# Shaping a nanobody interface on 6-carboxy-5,6,7,8-tetrahydropterin synthase

The target was 6-carboxy-5,6,7,8-tetrahydropterin synthase from Betaproteobacteria, an enzyme of queuosine biosynthesis. The site centred on its helical residues D79, Y80, R82, A83 and Q84, flanked by the loop from W85 to G87 and the stretch from D66 to H70. All structures and effects on binding described here are estimates from structure prediction, and none was measured.

Target sequence: MLLYTTFCFEASHSLQAPIGVPSVHGHSYWARVWIASSREQLTPLPSLETEAKRVAALLDHQHLNDLMDHQPTMEALVDYIRAQWQGPALKRVHVWRESLGCGVEWSAS

Starting nanobody, 114 residues: QVQLVESGGGLVQAGGSLRLSCAASGSDISSYATGWYRQAPGKQRELVAAINSNGNLIYADSVKGRFTLSRDNAKNTVYLQMNSLKPEDTAVYYCNVMKTRGYWGQGTQVTVSS

Modelled complex:
Amino acid sequence: MLLYTTFCFEASHSLQAPIGVPSVHGHSYWARVWIASSREQLTPLPSLETEAKRVAALLDHQHLNDLMDHQPTMEALVDYIRAQWQGPALKRVHVWRESLGCGVEWSAS
Amino acid sequence: QVQLVESGGGLVQAGGSLRLSCAASGSDISSYATGWYRQAPGKQRELVAAINSNGNLIYADSVKGRFTLSRDNAKNTVYLQMNSLKPEDTAVYYCNVMKTRGYWGQGTQVTVSS
Repeated sequence: MLLYTTFCFEASHSLQAPIGVPSVHGHSYWARVWIASSREQLTPLPSLETEAKRVAALLDHQHLNDLMDHQPTMEALVDYIRAQWQGPALKRVHVWRESLGCGVEWSAS
Repeated sequence: QVQLVESGGGLVQAGGSLRLSCAASGSDISSYATGWYRQAPGKQRELVAAINSNGNLIYADSVKGRFTLSRDNAKNTVYLQMNSLKPEDTAVYYCNVMKTRGYWGQGTQVTVSS
């Protein structure tokens, strides 16, 4: 079974052609993270939410190009979230923008 | 300022091994998420392996079981042991420290020939 939480952040970026438009843009991002859950060992939801809020705060109100110092695609955001995560091992990460019908998802094999 | 110096890249045949090193100065890497990313020609930079301040390790699925990340806090250095190398592992490998911003080394080339 999987347990999840969702968080959002506001951030700006620019992307080099052909990946994106080089001018600076601001976006509302959403992320959802999943961890393993079992009937034998339950994870407290407040601890999961607290860790998600910590990661959101690292991203919120940031210019992602400065934060990552490479092309801040949604794929790069997935990698960033995975690398920063201090909670239980992530099983899935999904990043998307509210204004688009698309996003990026990583799943543990 | 944080400075990162990568070493250990080179040319190796498929099935071979390499050990990458990243020596850091100007910051204690045990306080931040630290690891390795790679970028192949025409591709975006991707996470390979990282260790956070709690000691939690993550690996890309494509390298899990073949690569091992370790950290020597006394030397302020992270290592990537790369075993069972494949041509698909060919890339420039970058060391990264995620302090208030991302810090990167200049990269070390790894080339795996068939």

Numbering runs sequentially along each chain and follows no antibody scheme. Every swap was made in the nanobody, and each variant was built on and compared with the working design, the best up to that point.

## CDR3 and CDR2 at the flanks of the site

R101->Q was expected to give a much weaker binder. In CDR3, R101 had only grazed target D66 and L67, yet with glutamine the complex could not be modelled reliably. Lost attraction to the acidic D66 may have mattered, but so faint a contact does not establish this.

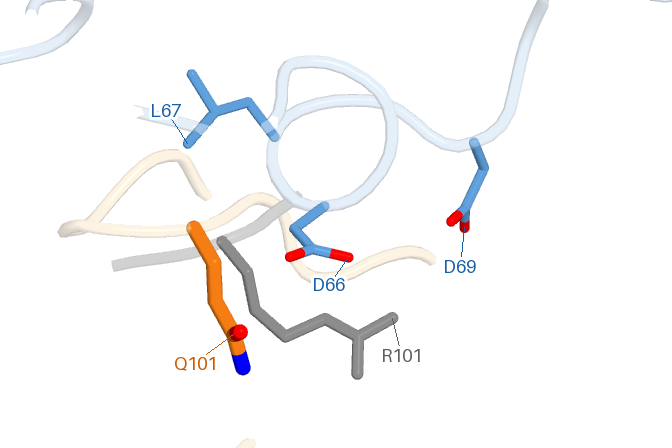
R101->Q near target D66, L67 and D69, with the old side chain in gray, the new one in orange and target residues in blue. Each close-up shows one of several predicted models, with close polar atoms joined by dashes; a bond that most other predictions lack is treated as absent in the text.

With S53->W, in CDR2, the nanobody was also expected to be a far weaker binder. The serine had hydrogen-bonded to target Q86, whereas tryptophan left the docking uncertain, perhaps because its large ring did not fit beside that loop.

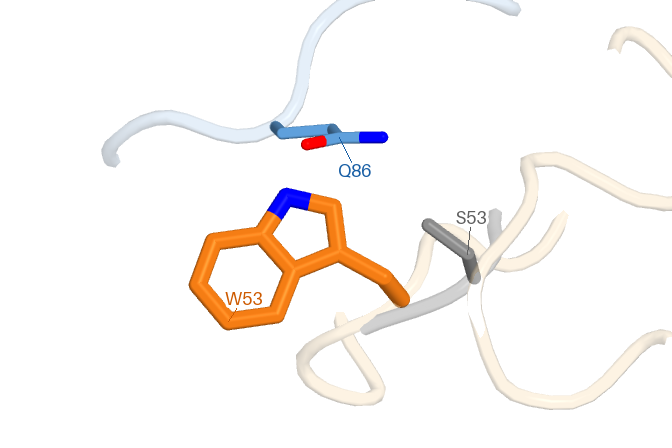
S53->W beside target Q86.

S53->E/Y59->F was expected to bind about as well as the working design and was not kept. Glutamate maintained the hydrogen bond to target Q86, and F59 retained the bond to target R82, which uses the binder's backbone and needs no tyrosine hydroxyl. Elsewhere, binder M98 lost its packing against target Y80.

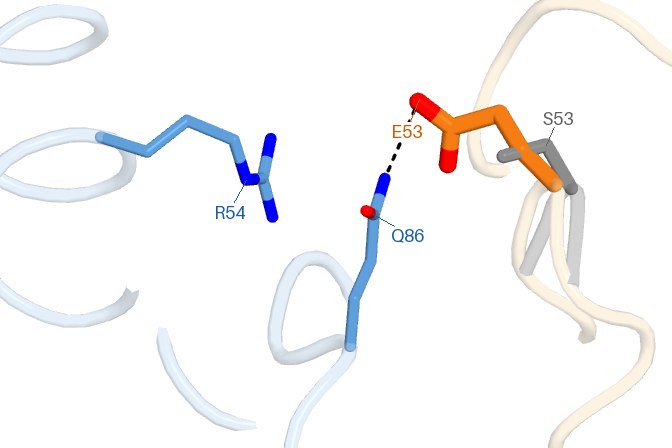
S53->E with target R54 and Q86.

## CDR1 at the helix and the loops on either side

A33->Y made for a much weaker expected binder. This CDR1 alanine had lightly touched target A83 and Q84, and with tyrosine no dependable complex emerged. The gap against the helix was probably too narrow for a ring.

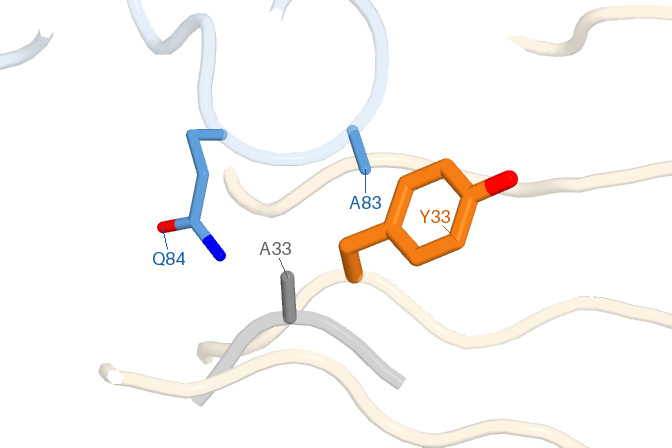
A33->Y next to target A83 and Q84.

A33->I/G102->M was likewise expected to be a far weaker binder. It added bulk both near target A83 and in CDR3, where G102 had formed a backbone-to-backbone hydrogen bond with target L67. Either swap could have caused the uncertain placement that followed.

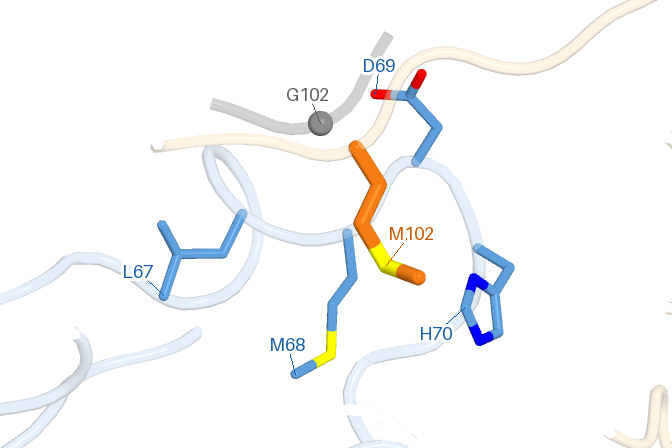
G102->M beside target L67, M68, D69 and H70.

For N52->F/N54->Y, the expectation was a much weaker binder. Binder N52 had hydrogen-bonded to the backbone of target W85, while N54 had brushed target Q86. Phenylalanine cannot make that side-chain bond, and two rings may have crowded the loop, but the unreliable model could not separate these effects.

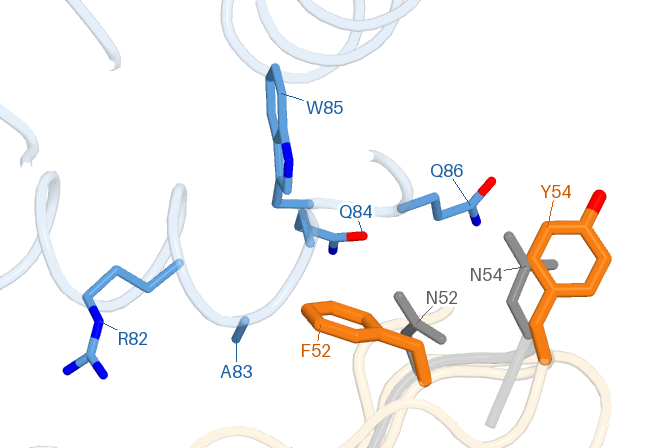
N52->F/N54->Y laid onto the earlier design's pose, with target R82 through Q86.

I58->D/G102->K was expected to be a substantially weaker binder. Aspartate removed the hydrophobic side chain that had rested on target R82 and A83, and lysine put a long, charged one at the backbone contact with target L67. No convincing arrangement was found, and neither swap could be singled out.

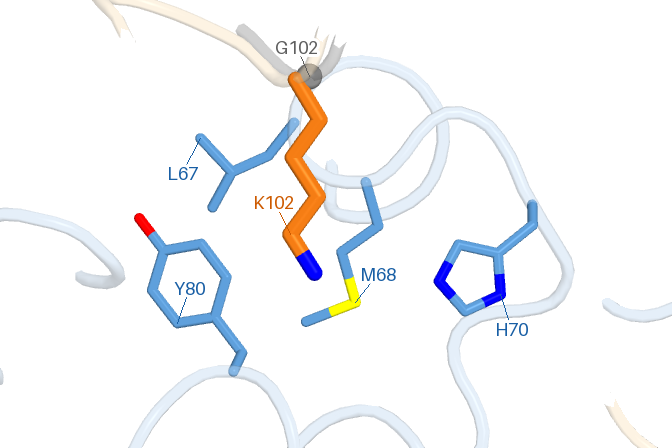
G102->K laid onto the earlier design's pose, near target L67, M68, H70 and Y80.

A33->L, tested alone, also gave a far weaker expected binder. Alanine's slight contact with target A83 and Q84 gave way to an unresolved interface. Since both leucine and tyrosine had this effect, size seemed a likelier obstacle than aromaticity.

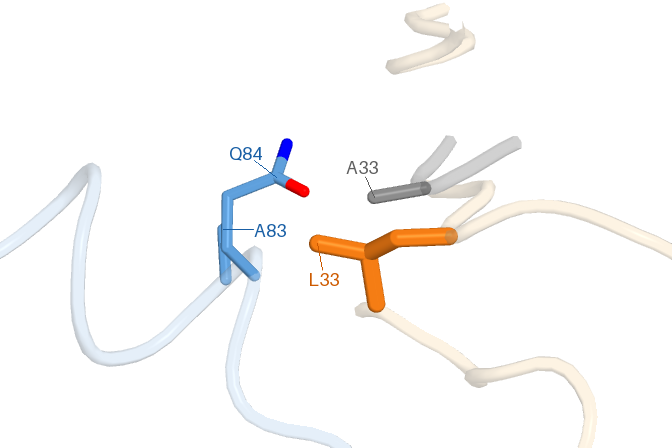
A33->L next to target A83 and Q84.

## The backbone contact in CDR3

The pair S53->R/G102->F was expected to make a much weaker binder. Large side chains replaced the small residues that had bonded to target Q86 and L67, and the nanobody could no longer be placed with confidence. Crowding at either flank was plausible.

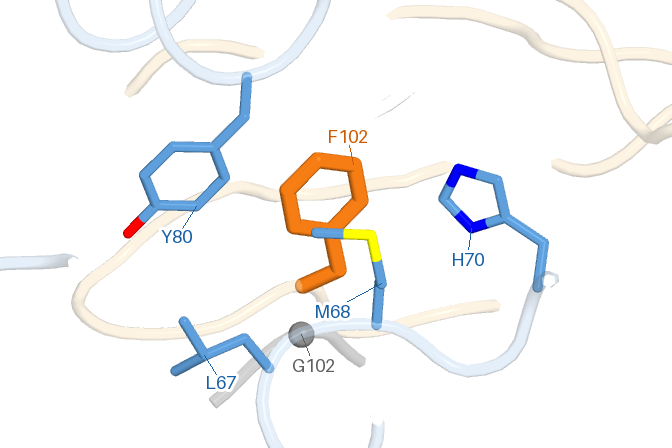
G102->F among target L67, M68, H70 and Y80.

G102->P by itself was enough to give a far weaker expected binder, again without a trustworthy complex. Proline lacks an amide hydrogen and restricts the backbone, and either property could have disrupted glycine's pairing with target L67.

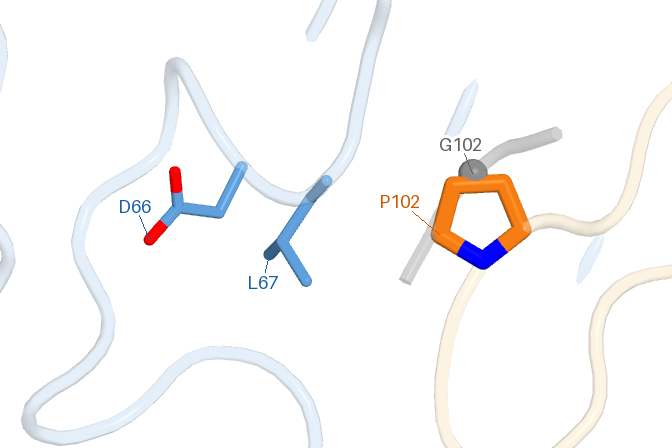
G102->P beside target D66 and L67.

N54->S/G102->N was expected to be a much weaker binder too. It shortened a side chain that scarcely reached target Q86 and replaced the glycine paired with target L67. The docking was uncertain, as in every earlier variant lacking G102, which cast suspicion on that swap without isolating it.

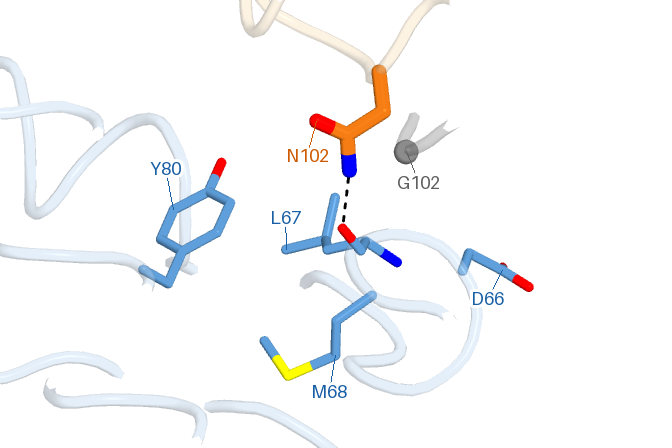
G102->N with target D66, L67, M68 and Y80.

## Contacts along the helix and the adjoining loop

A33->S was expected to be a much stronger binder and became the working design. Where alanine had merely brushed the helix, serine hydrogen-bonded to the backbone of target A83, apparently supplying a polar partner small enough for the gap. CDR3 also gained contacts: the backbones of K99 and T100 bonded to target Q84 and Y80, respectively, and T100 packed against target L58.

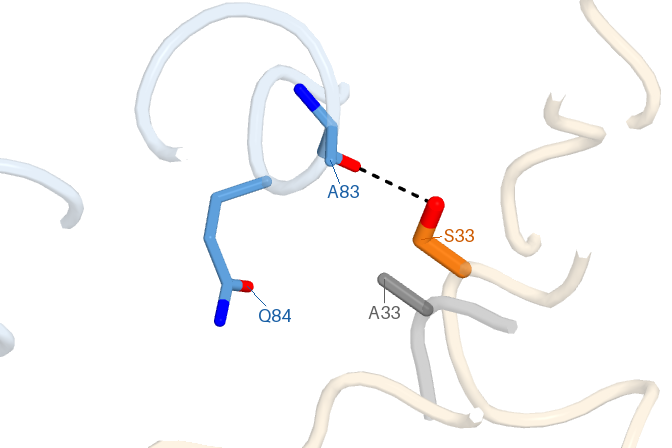
A33->S next to target A83 and Q84.

On this background, S53->G was expected to be an equally good binder and was not adopted. The hydrogen bond to target Q86 disappeared, and glycine made no lasting contact. That bond therefore seemed dispensable, which suggested that tryptophan's earlier cost came from bulk.

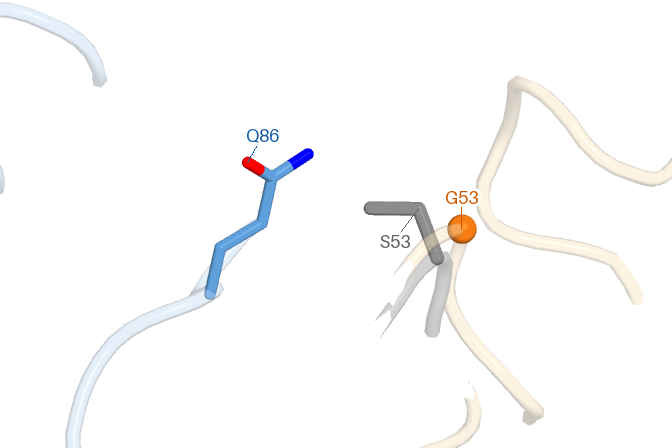
S53->G beside target Q86.

I58->V left the expected binding essentially unchanged and was set aside. Valine, one carbon shorter, packed against target R82 as isoleucine had. Binder A50 and W104 gained packing on target A83 and M68, respectively, and G102 gained a backbone bond with target D66, but the recent K99 and T100 contacts were lost.

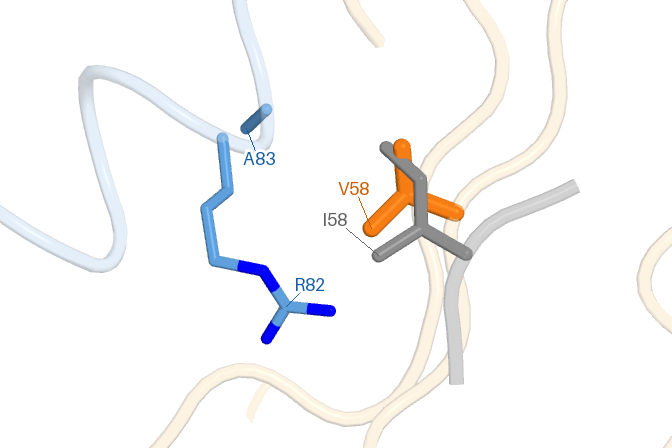
I58->V against target R82 and A83.

N52->T/I58->V was expected to be a stronger binder and became the working design, with S33 retained. T52 packed against target Q86 in place of asparagine's bond to the W85 backbone, while V58 stayed on target R82. Binder N54 also settled against Q86, and L47 and A50 against target A83, although the K99 and T100 contacts again disappeared. Because I58->V alone had been neutral, the gain probably came from the compact, branched threonine, possibly in cooperation with valine.

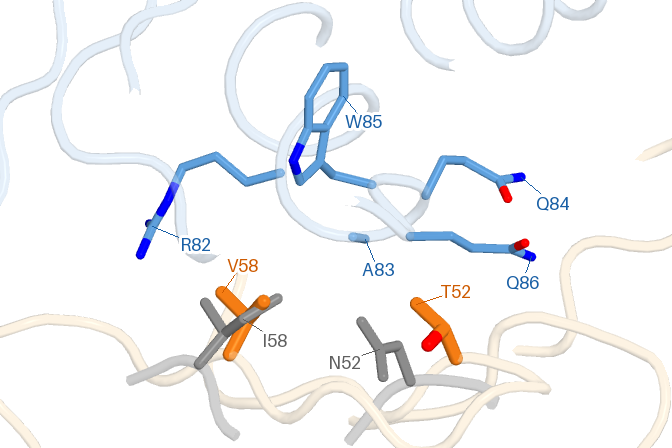
N52->T/I58->V with target R82 through Q86.

G102->S was expected to yield a weaker binder and was discarded. Serine kept the backbone pairing, by then with target D66, and added a hydrogen bond to the backbone of target L67, but binder Y37 lost its packing on target H70. Even a small side chain may have shifted this flank enough to outweigh an extra bond.

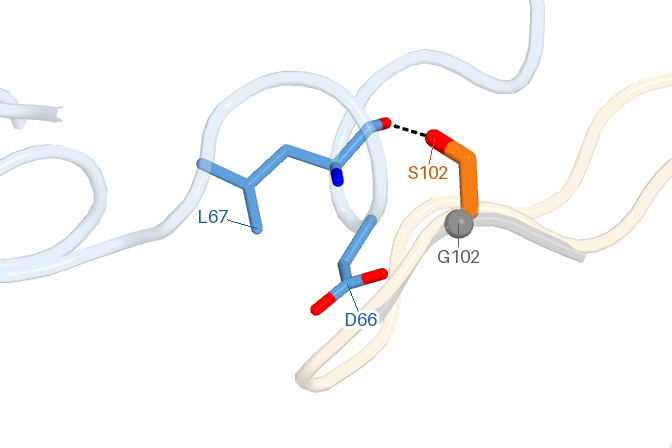
G102->S beside target D66 and L67.

## What the target asks of a binder

The best design carried A33->S/N52->T/I58->V. Its interface was modelled with confidence, and it was expected to be a much stronger binder than the starting nanobody.

Final sequence: QVQLVESGGGLVQAGGSLRLSCAASGSDISSYSTGWYRQAPGKQRELVAAITSNGNLVYADSVKGRFTLSRDNAKNTVYLQMNSLKPEDTAVYYCNVMKTRGYWGQGTQVTVSS

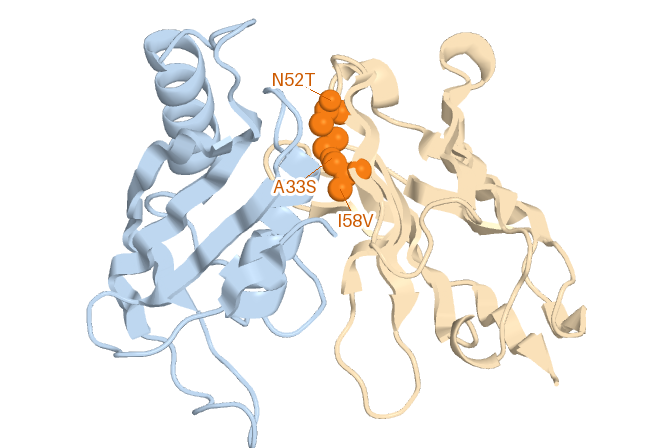
The final complex, with the target in pale blue, the nanobody in pale orange and the side chains that differ from the start as orange spheres.

At the helix, the predictions favored a small hydrogen-bond donor at binder position 33, reaching the backbone of target A83. Around it, nonpolar L47, A50, V58 and M98 covered target D79, A83, R82 and Y80, while the backbones of L47 and Y59 bonded to target D79 and R82. Valine and isoleucine served about equally at position 58.

At the target's W85 to G87 loop, they favored threonine at binder position 52, packed against Q86, with N54 and N56 bonding to the loop's backbone. Position 53 accepted serine, glycine or, alongside Y59->F, glutamate. On the other flank, they favored keeping binder R101 and G102 near target D66, with framework Y37, R45 and W104 gathered on target H70.

The predictions argued against large side chains at binder position 33, tryptophan at 53, paired aromatics at 52 and 54, and glutamine at 101. Every variant that replaced G102 was expected to be a weaker binder, even one that gained a hydrogen bond.